# Reshaping a minibinder against a Sphingomonadaceae aldehyde-activating protein

The target was an aldehyde-activating protein from Sphingomonadaceae.

Target sequence: MTDQHEGGCLCGAIRYAFTGDPLVTGLCHCRHCQRQSGAPFSVVSGVEDARLTVHGTPKTYVDSSDSGHPVYRLFCAECGSPLISRLAAMPGLSFIKAGTLDQPGLWRPAFEVYCERSWPWLPALAEVRYPLSNAGASE

Starting binder sequence: GKILDQKLSDLKVFFYIEVKAKNKTYYFLIERKPDGTYEAFDTAKSKRIILTEEELEKIEDFEVIPIDFG

Modelled complex:
């Protein structure tokens, strides 16, 4: 039996659901994640688009990245909640902002990326840590 | 291009790869399992397979695609 997971924005205008565990959960310290979230990092859980249902219409901000590929940041235009990011380089995957889940904290991050941007008072939160993206050498 | 001249088994936890073979390009999401095997997901075919380290090492001509939000 596969569990269903749900979440959404602060005001309830946008809801999403998927079944089963995400393919991966990671933690990103990049400046874009810090600015978009208003927090030291984003925790993201990757799910295939085929397993994800979205109700309501998020607005998309098209962002850049170090690798030069666009990052599509989906958020609620009514309340501002960032909900989903999609990487142009990884079509067919959606990265859920884990803080928008109805039950957040179910999945521990397997890795941290952009640790060079981590705030100096934060401890390590995952065993595998990358100074920049996960395409480079880990610590 | 390739990140390094390294084996896929040297990558630690979770990685997305582009593989070019026979004039086609394939994308796999690969997770290293606690028992030392690897689960590979071909997202285009919605298929998963379990690979040993030896089988994973037979994958050639790959590029790691970064998880890069900015």
């Amino acid at each position: 039996m596969t569990d269903q997971h749900e979440g959404g924005c602060l005001c309830g205008a946008i809801r999403y659901a998927f079944t089963g565990d995400p393919l991966v959960t990671g933690l990103c310290h990049c400046r874009h994640c810090q600015r978009q979230s208003g927090a030291p990092f984003s925790v993201v859980s990757g799910v295939e688009d085929a397993r994800l249902t979205v109700h309501g219409t998020p607005k998309t901000y098209v962002d850049s990245s170090d690798s030069g590929h666009p990052v599509y940041r989906l958020f609620c235009a009514e309340c501002g909640s960032p909900l989903i990011s999609r990487l142009a380089a990884m079509p067919g995957l959606s990265f859920i902002k884990a803080g928008t889940l109805d039950q957040p904290g179910l999945w521990r991050p397997a890795f941290e990326v952009y640790c060079e941007r981590s705030w100096p008072w934060l401890p390590a939160l995952a065993e595998v840590r990358y100074p920049l993206s996960n395409a480079g050498a880990s610590e | 291009g390739k990140i390094l001249d390294q084996k896929l088994s040297d990558l630690k936890v979770f990685f997305y790869i582009e593989v070019k073979a026979k004039n086609k390009t394939y994308y796999f999401l690969i997770e290293r399992k606690p028992d030392g095997t690897y689960e590979a997901f071909d997202t285009a075919k919605s298929k998963r397979i379990i690979l040993t380290e030896e089988e994973l090492e037979k994958i050639e001509d790959f590029e790691v695609i970064p998880i890069d939000f900015g």

Every structure described here, and every gain, loss or neutral effect, was computed rather than measured.

## Round 1: V13->A/F14->V

Both replacements shortened binder loop residues: V13 lay against target V128, and F14 against target V24 and F111. The predicted consequence for complex formation was negligible, so the starting design remained the current lead.

The smaller side chains reached the same partners, which may explain the tolerance, although binder Y16, I65 and I67 lost some hydrophobic contact.

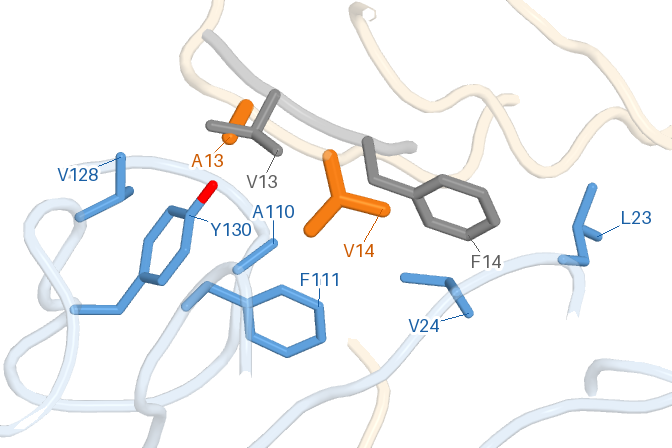
V13->A/F14->V beside target V24, F111 and V128, with old side chains in gray, new ones in orange and target residues in blue. Here and below, any dashes link polar atoms that lie close in one sampled model; some don't hold up in repeat predictions, and the text doesn't count them.

## Round 2: K12->Y/E31->Y

Binder loop residue K12 touched target V128 and hydrogen-bonded to target S138, while E31, in strand 2, had no consistent partner. With tyrosine at both positions, the predicted call was little change in binding, and neither was kept.

The variant could not be placed reliably on the target, so its contacts offered no explanation.

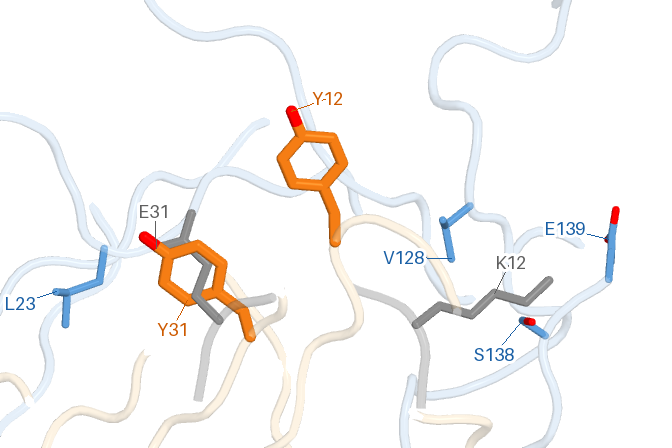
K12->Y/E31->Y laid onto the earlier design's pose, near target L23, V128 and S138.

## Round 3: G70->A

The binder's terminal glycine only grazed target C30, H32 and S64 through D66. The alanine variant was modelled to be about as good a binder as the current lead and was set aside.

A70 met target C30 and Y114, but binder Y16 and I65 lost contacts elsewhere, possibly offsetting this.

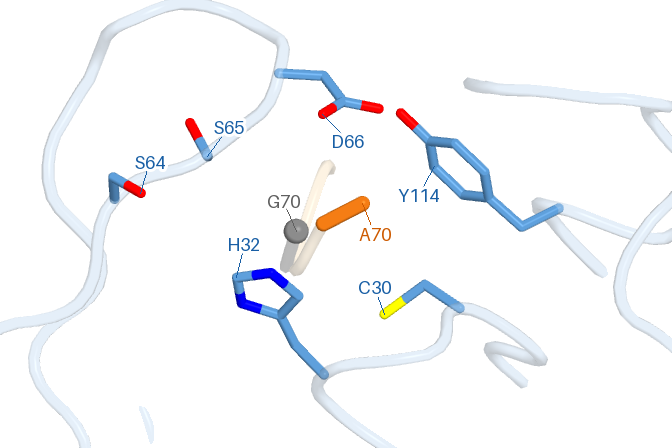
G70->A near target C30, H32, D66 and Y114.

## Round 4: E31->R/D68->R

Arginine replaced the binder's unengaged E31 and its loop residue D68, which hydrogen-bonded to target S67, Y114 and the D66 backbone while lying near that aspartate's negative charge. The pair left predicted affinity about as it was and was not retained.

R31 hydrogen-bonded to the target L23 backbone. R68 rested against target S67 and Y114 without the former hydrogen bonds, so relief from repulsion may have been paid for in polar contacts.

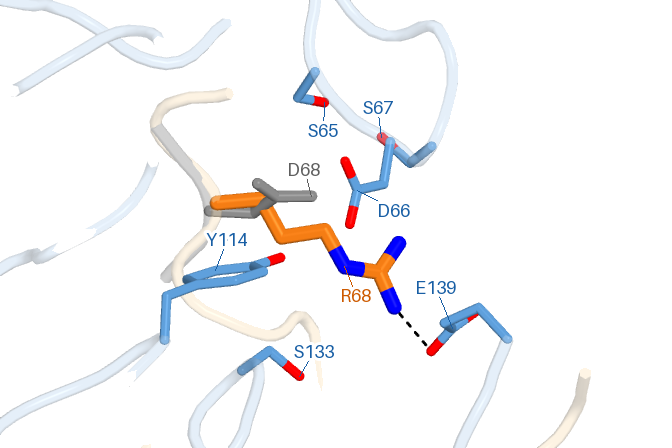
D68->R beside target D66, S67 and Y114.

## Round 5: F14->M/F41->M

Methionine replaced binder F14, which touched target V24 and F111, and F41, which reached target L23 from strand 3. This neither helped nor hurt computed binding appreciably, and the current lead stood.

M14 kept only target V24, and M41 merely brushed target L23 and E48. New contacts from binder Y16 and Y27 to target P91 may have compensated.

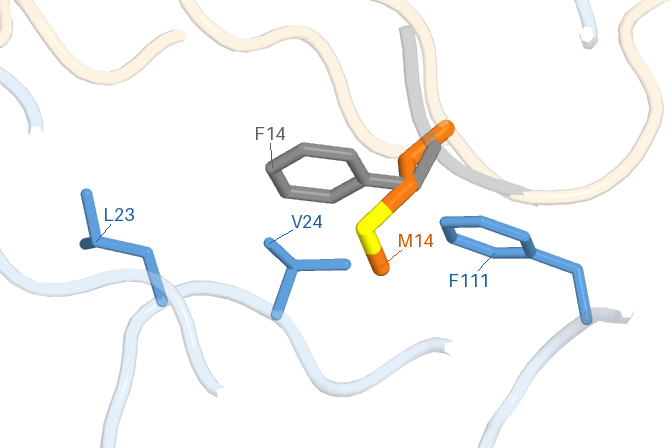
F14->M near target L23, V24 and F111.

## Round 6: E31->N/I67->F

Binder E31 still lacked a steady partner, whereas loop residue I67 touched target M90, F111 and N134. The predicted consequence of replacing both was a gain, and the variant became the current lead.

F67 contacted target V44, F95, F111 and V113 while preserving its backbone hydrogen bond to target N134. N31 hydrogen-bonded to the target L23 backbone. The larger aromatic side chain plausibly filled its hydrophobic surroundings better, but the two contributions were not separated.

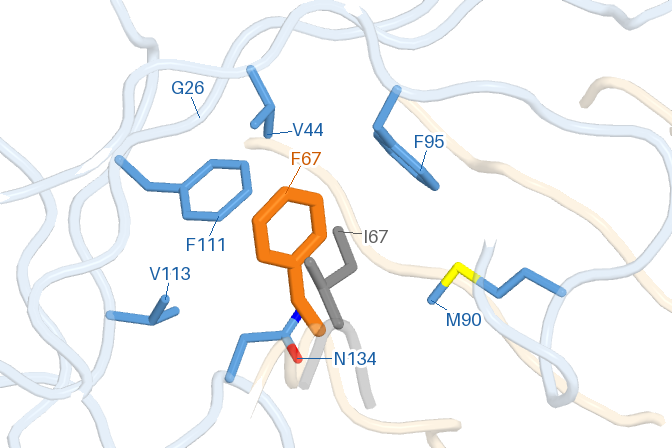
I67->F among target V44, M90, F95, F111, V113 and N134.

## Round 7: F41->K/F67->R

Positive charges replaced binder F41, then against target L23 and E48, and F67, in the hydrophobic patch around target F95 and F111. The predicted call was reduced binding, and both phenylalanines stayed.

No dependable pose emerged. The cost of burying charge against nonpolar surfaces was a reasonable explanation, though no contacts could confirm it.

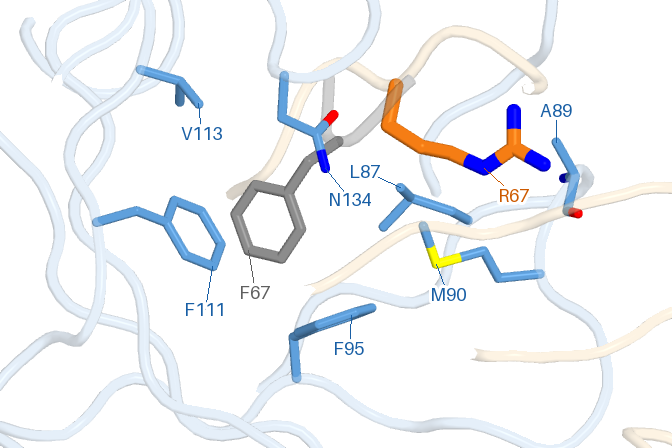
F67->R with target M90, F95, F111 and V113.

## Round 8: F14->W

This replacement enlarged the binder ring lying against target V24 and F111. The variant was predicted to be a better binder than the current lead and took its place.

W14 kept both partners, reached target L23 and made a backbone hydrogen bond to target N134. Binder Y27 and T43 engaged target P91, while some contacts, including the hydrogen bond from binder N31, disappeared. The gain belonged to this lone replacement, perhaps through broader packing and a shift in how the binder sat.

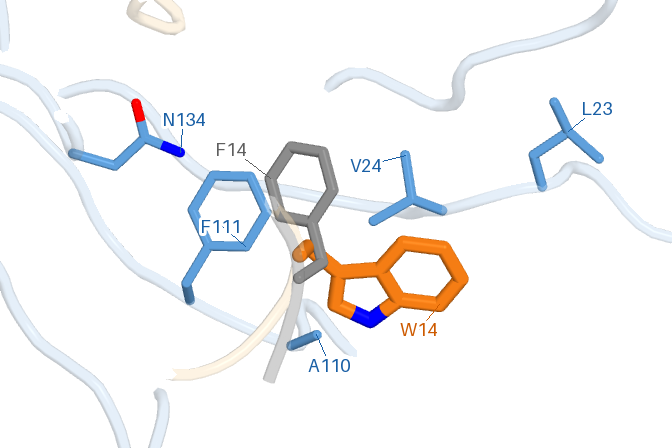
F14->W beside target L23, V24, F111 and N134.

## Round 9: F41->V/A44->V

Valine replaced binder F41, which touched target L23, and A44, a loop residue with no regular contact. The pair improved predicted affinity and was carried forward.

V41 contacted target L23 and E48, binder V44 reached target P91, and binder S46 gained a hydrogen bond to target E48. Trimming one side chain while enlarging another may have let this edge fit more closely, though neither could be credited alone.

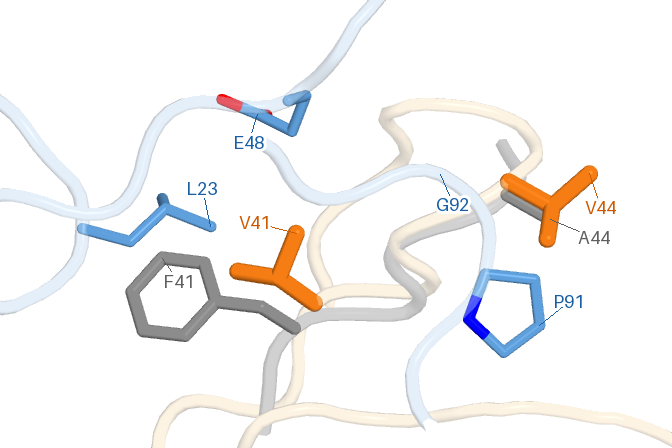
F41->V/A44->V near target L23, E48 and P91.

## Round 10: Y16->I/T43->S

Binder Y16, in strand 1, lay against target M90 and L93, and loop residue T43 also touched target L93. Both hydrogen-bonded to the target P91 backbone. Replacing them hurt computed binding severely, and the variant was dropped.

S43 preserved the threonine's contacts, but I16 retained only target M90. Binder V41 and S46 also lost contacts with target E48, while binder R48 formed a salt bridge to it, close to the like-charged target R51. Losing tyrosine's ring and hydroxyl seemed the likelier cause, although it was not tested alone.

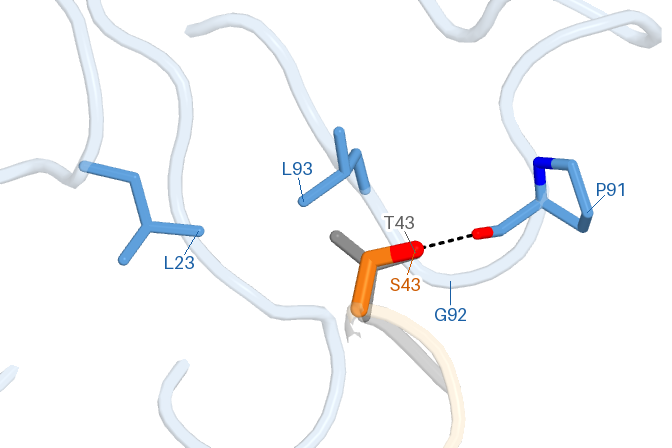
T43->S beside target P91, G92 and L93.

## Round 11: F67->N/D68->Y

In the current lead, F67 touched target M90, F95, F111 and N134, and D68 hydrogen-bonded to target D66, S67 and Y114. The modelled consequence of these replacements was a loss of binding, so neither was adopted.

N67 held on to target N134 but abandoned the hydrophobic patch. Y68 lay against target D66, S67 and S133 without hydrogen bonds. Since losing those bonds had been tolerated in round 4, the missing ring at position 67 probably mattered more.

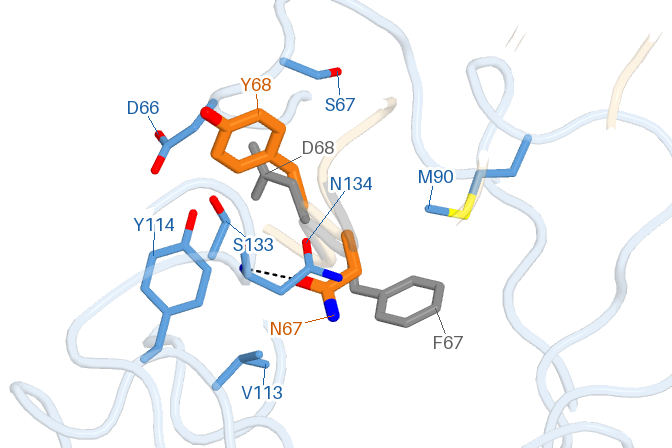
F67->N/D68->Y near target D66, S67, M90, S133 and N134.

## Round 12: D10->K

This replacement reversed the charge of a binder loop residue with no lasting target contact. The predicted call was essentially unchanged binding, and D10 stayed.

K10 found no steady partner either, suggesting that charge mattered little here.

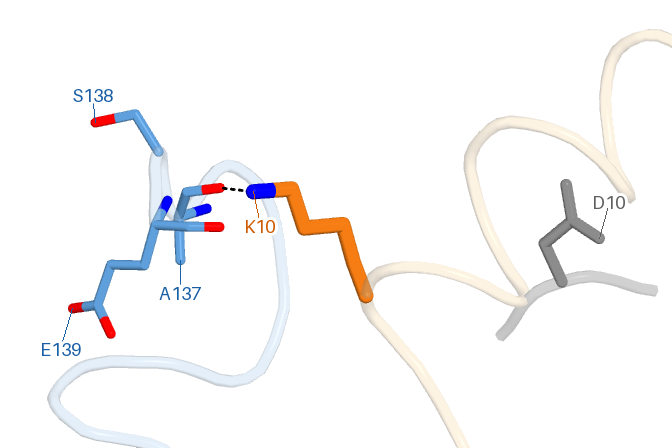
D10->K near target A137, S138 and E139, with the old binder laid onto the new pose.

## Round 13: V13->S/W14->P

Binder V13 now touched target F111 and V128, and W14 touched target V24 and F111. The variant with serine and proline was predicted to be a better binder than the current lead and succeeded it.

S13 only skimmed target V128, while P14 kept both of tryptophan's partners. Binder K12 regained target V128, and binder N31 again hydrogen-bonded to the target L23 backbone. Proline restricts backbone motion and may have favored a suitable loop shape, though serine could have contributed. Size alone did not explain the results at position 14.

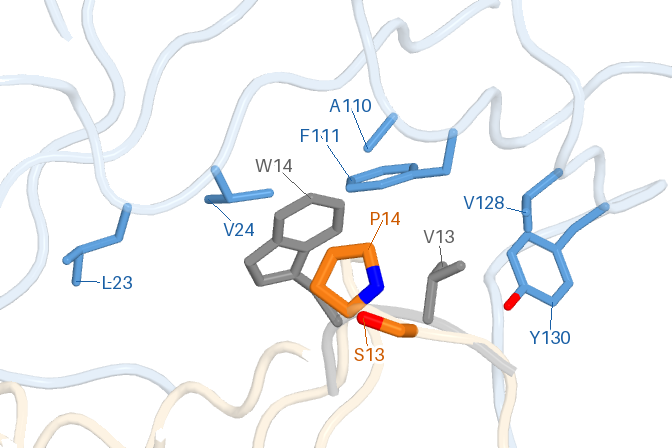
V13->S/W14->P beside target V24, F111 and V128.

## Round 14: Q6->M/L29->F

Binder Q6 sat in a loop without a stable partner, while L29, in strand 2, covered target L23 and V24. The replacements left expected affinity much as it was and were not kept.

M6 remained unengaged, F29 touched the same residues as leucine, and binder N31 lost its hydrogen bond. The added bulk apparently offered no advantage.

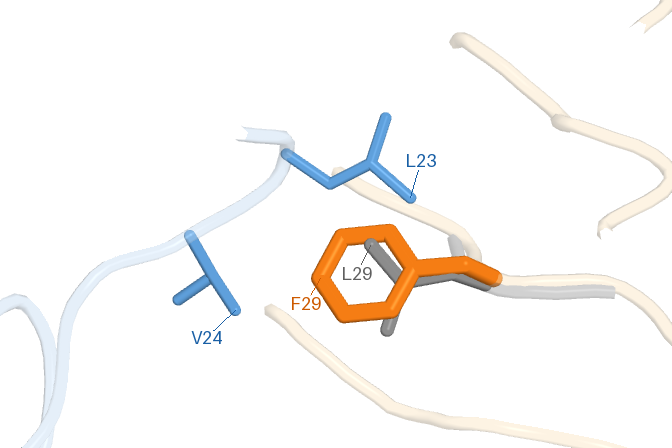
L29->F beside target L23 and V24.

## Round 15: D10->K/K47->E

These opposite charge reversals involved binder D10 and, in strand 4, K47, neither of which consistently touched the target. Together they neither helped nor hurt predicted binding noticeably, leaving the current lead in place.

The new side chains were equally unengaged, the likely reason for the neutral result.

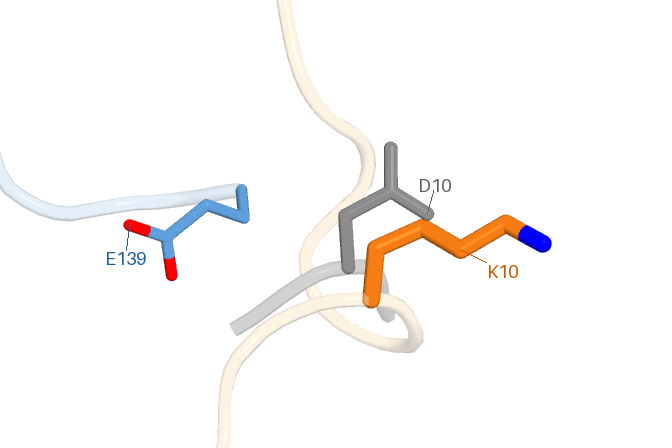
D10->K with target E139.

## Round 16: K2->R/I3->N

Binder K2 and I3 lay in the N-terminal loop without persistent target contacts. Replacing them made no real difference to predicted complex formation, and the variant was set aside.

R2 and N3 also found no partners, presumably being too far from the interface.

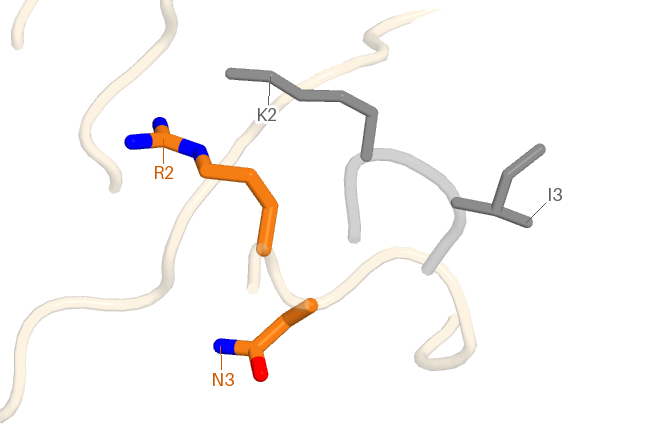
K2->R/I3->N with the old binder laid onto the new pose and no target residue close enough to draw.

## The resulting design

The best design came from round 13 and was predicted to bind far better than the start, with a confidently modelled interface. Relative to the starting sequence, it carried V13->S/F14->P/E31->N/F41->V/A44->V/I67->F.

Final binder sequence: GKILDQKLSDLKSPFYIEVKAKNKTYYFLINRKPDGTYEAVDTVKSKRIILTEEELEKIEDFEVIPFDFG

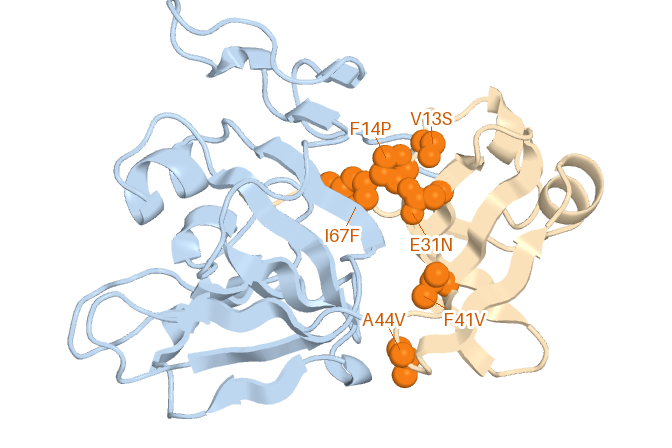
The whole final complex, with the target in pale blue, the binder in pale orange and side chains that differ from the start as orange spheres.

## What the predictions favored

The predictions favored phenylalanine at binder position 67, against target M90, F95 and F111. Nearby, binder F69 contacted target C28, V44, L87 and F95, though it was never varied. They also favored keeping binder Y16 and T43, which combined packing on target L93 with hydrogen bonds to the target P91 backbone.

Elsewhere, compact nonpolar side chains served well: binder P14 on target V24 and F111, L29 and V41 on target L23, and binder V44 on target P91. Position 14 accepted nonpolar residues of very different sizes, with proline beside S13 faring best. Binder N31, S46 and D68 supplied hydrogen bonds, although positions 31 and 68 tolerated alternatives.

The changes to avoid, each tested only as a pair, were positive charges at binder positions 41 and 67, a small polar residue at 67 with tyrosine at 68, and above all Y16->I/T43->S. Replacements at binder positions 2, 3, 6, 10 and 47, which lacked steady target contacts, brought no predicted benefit.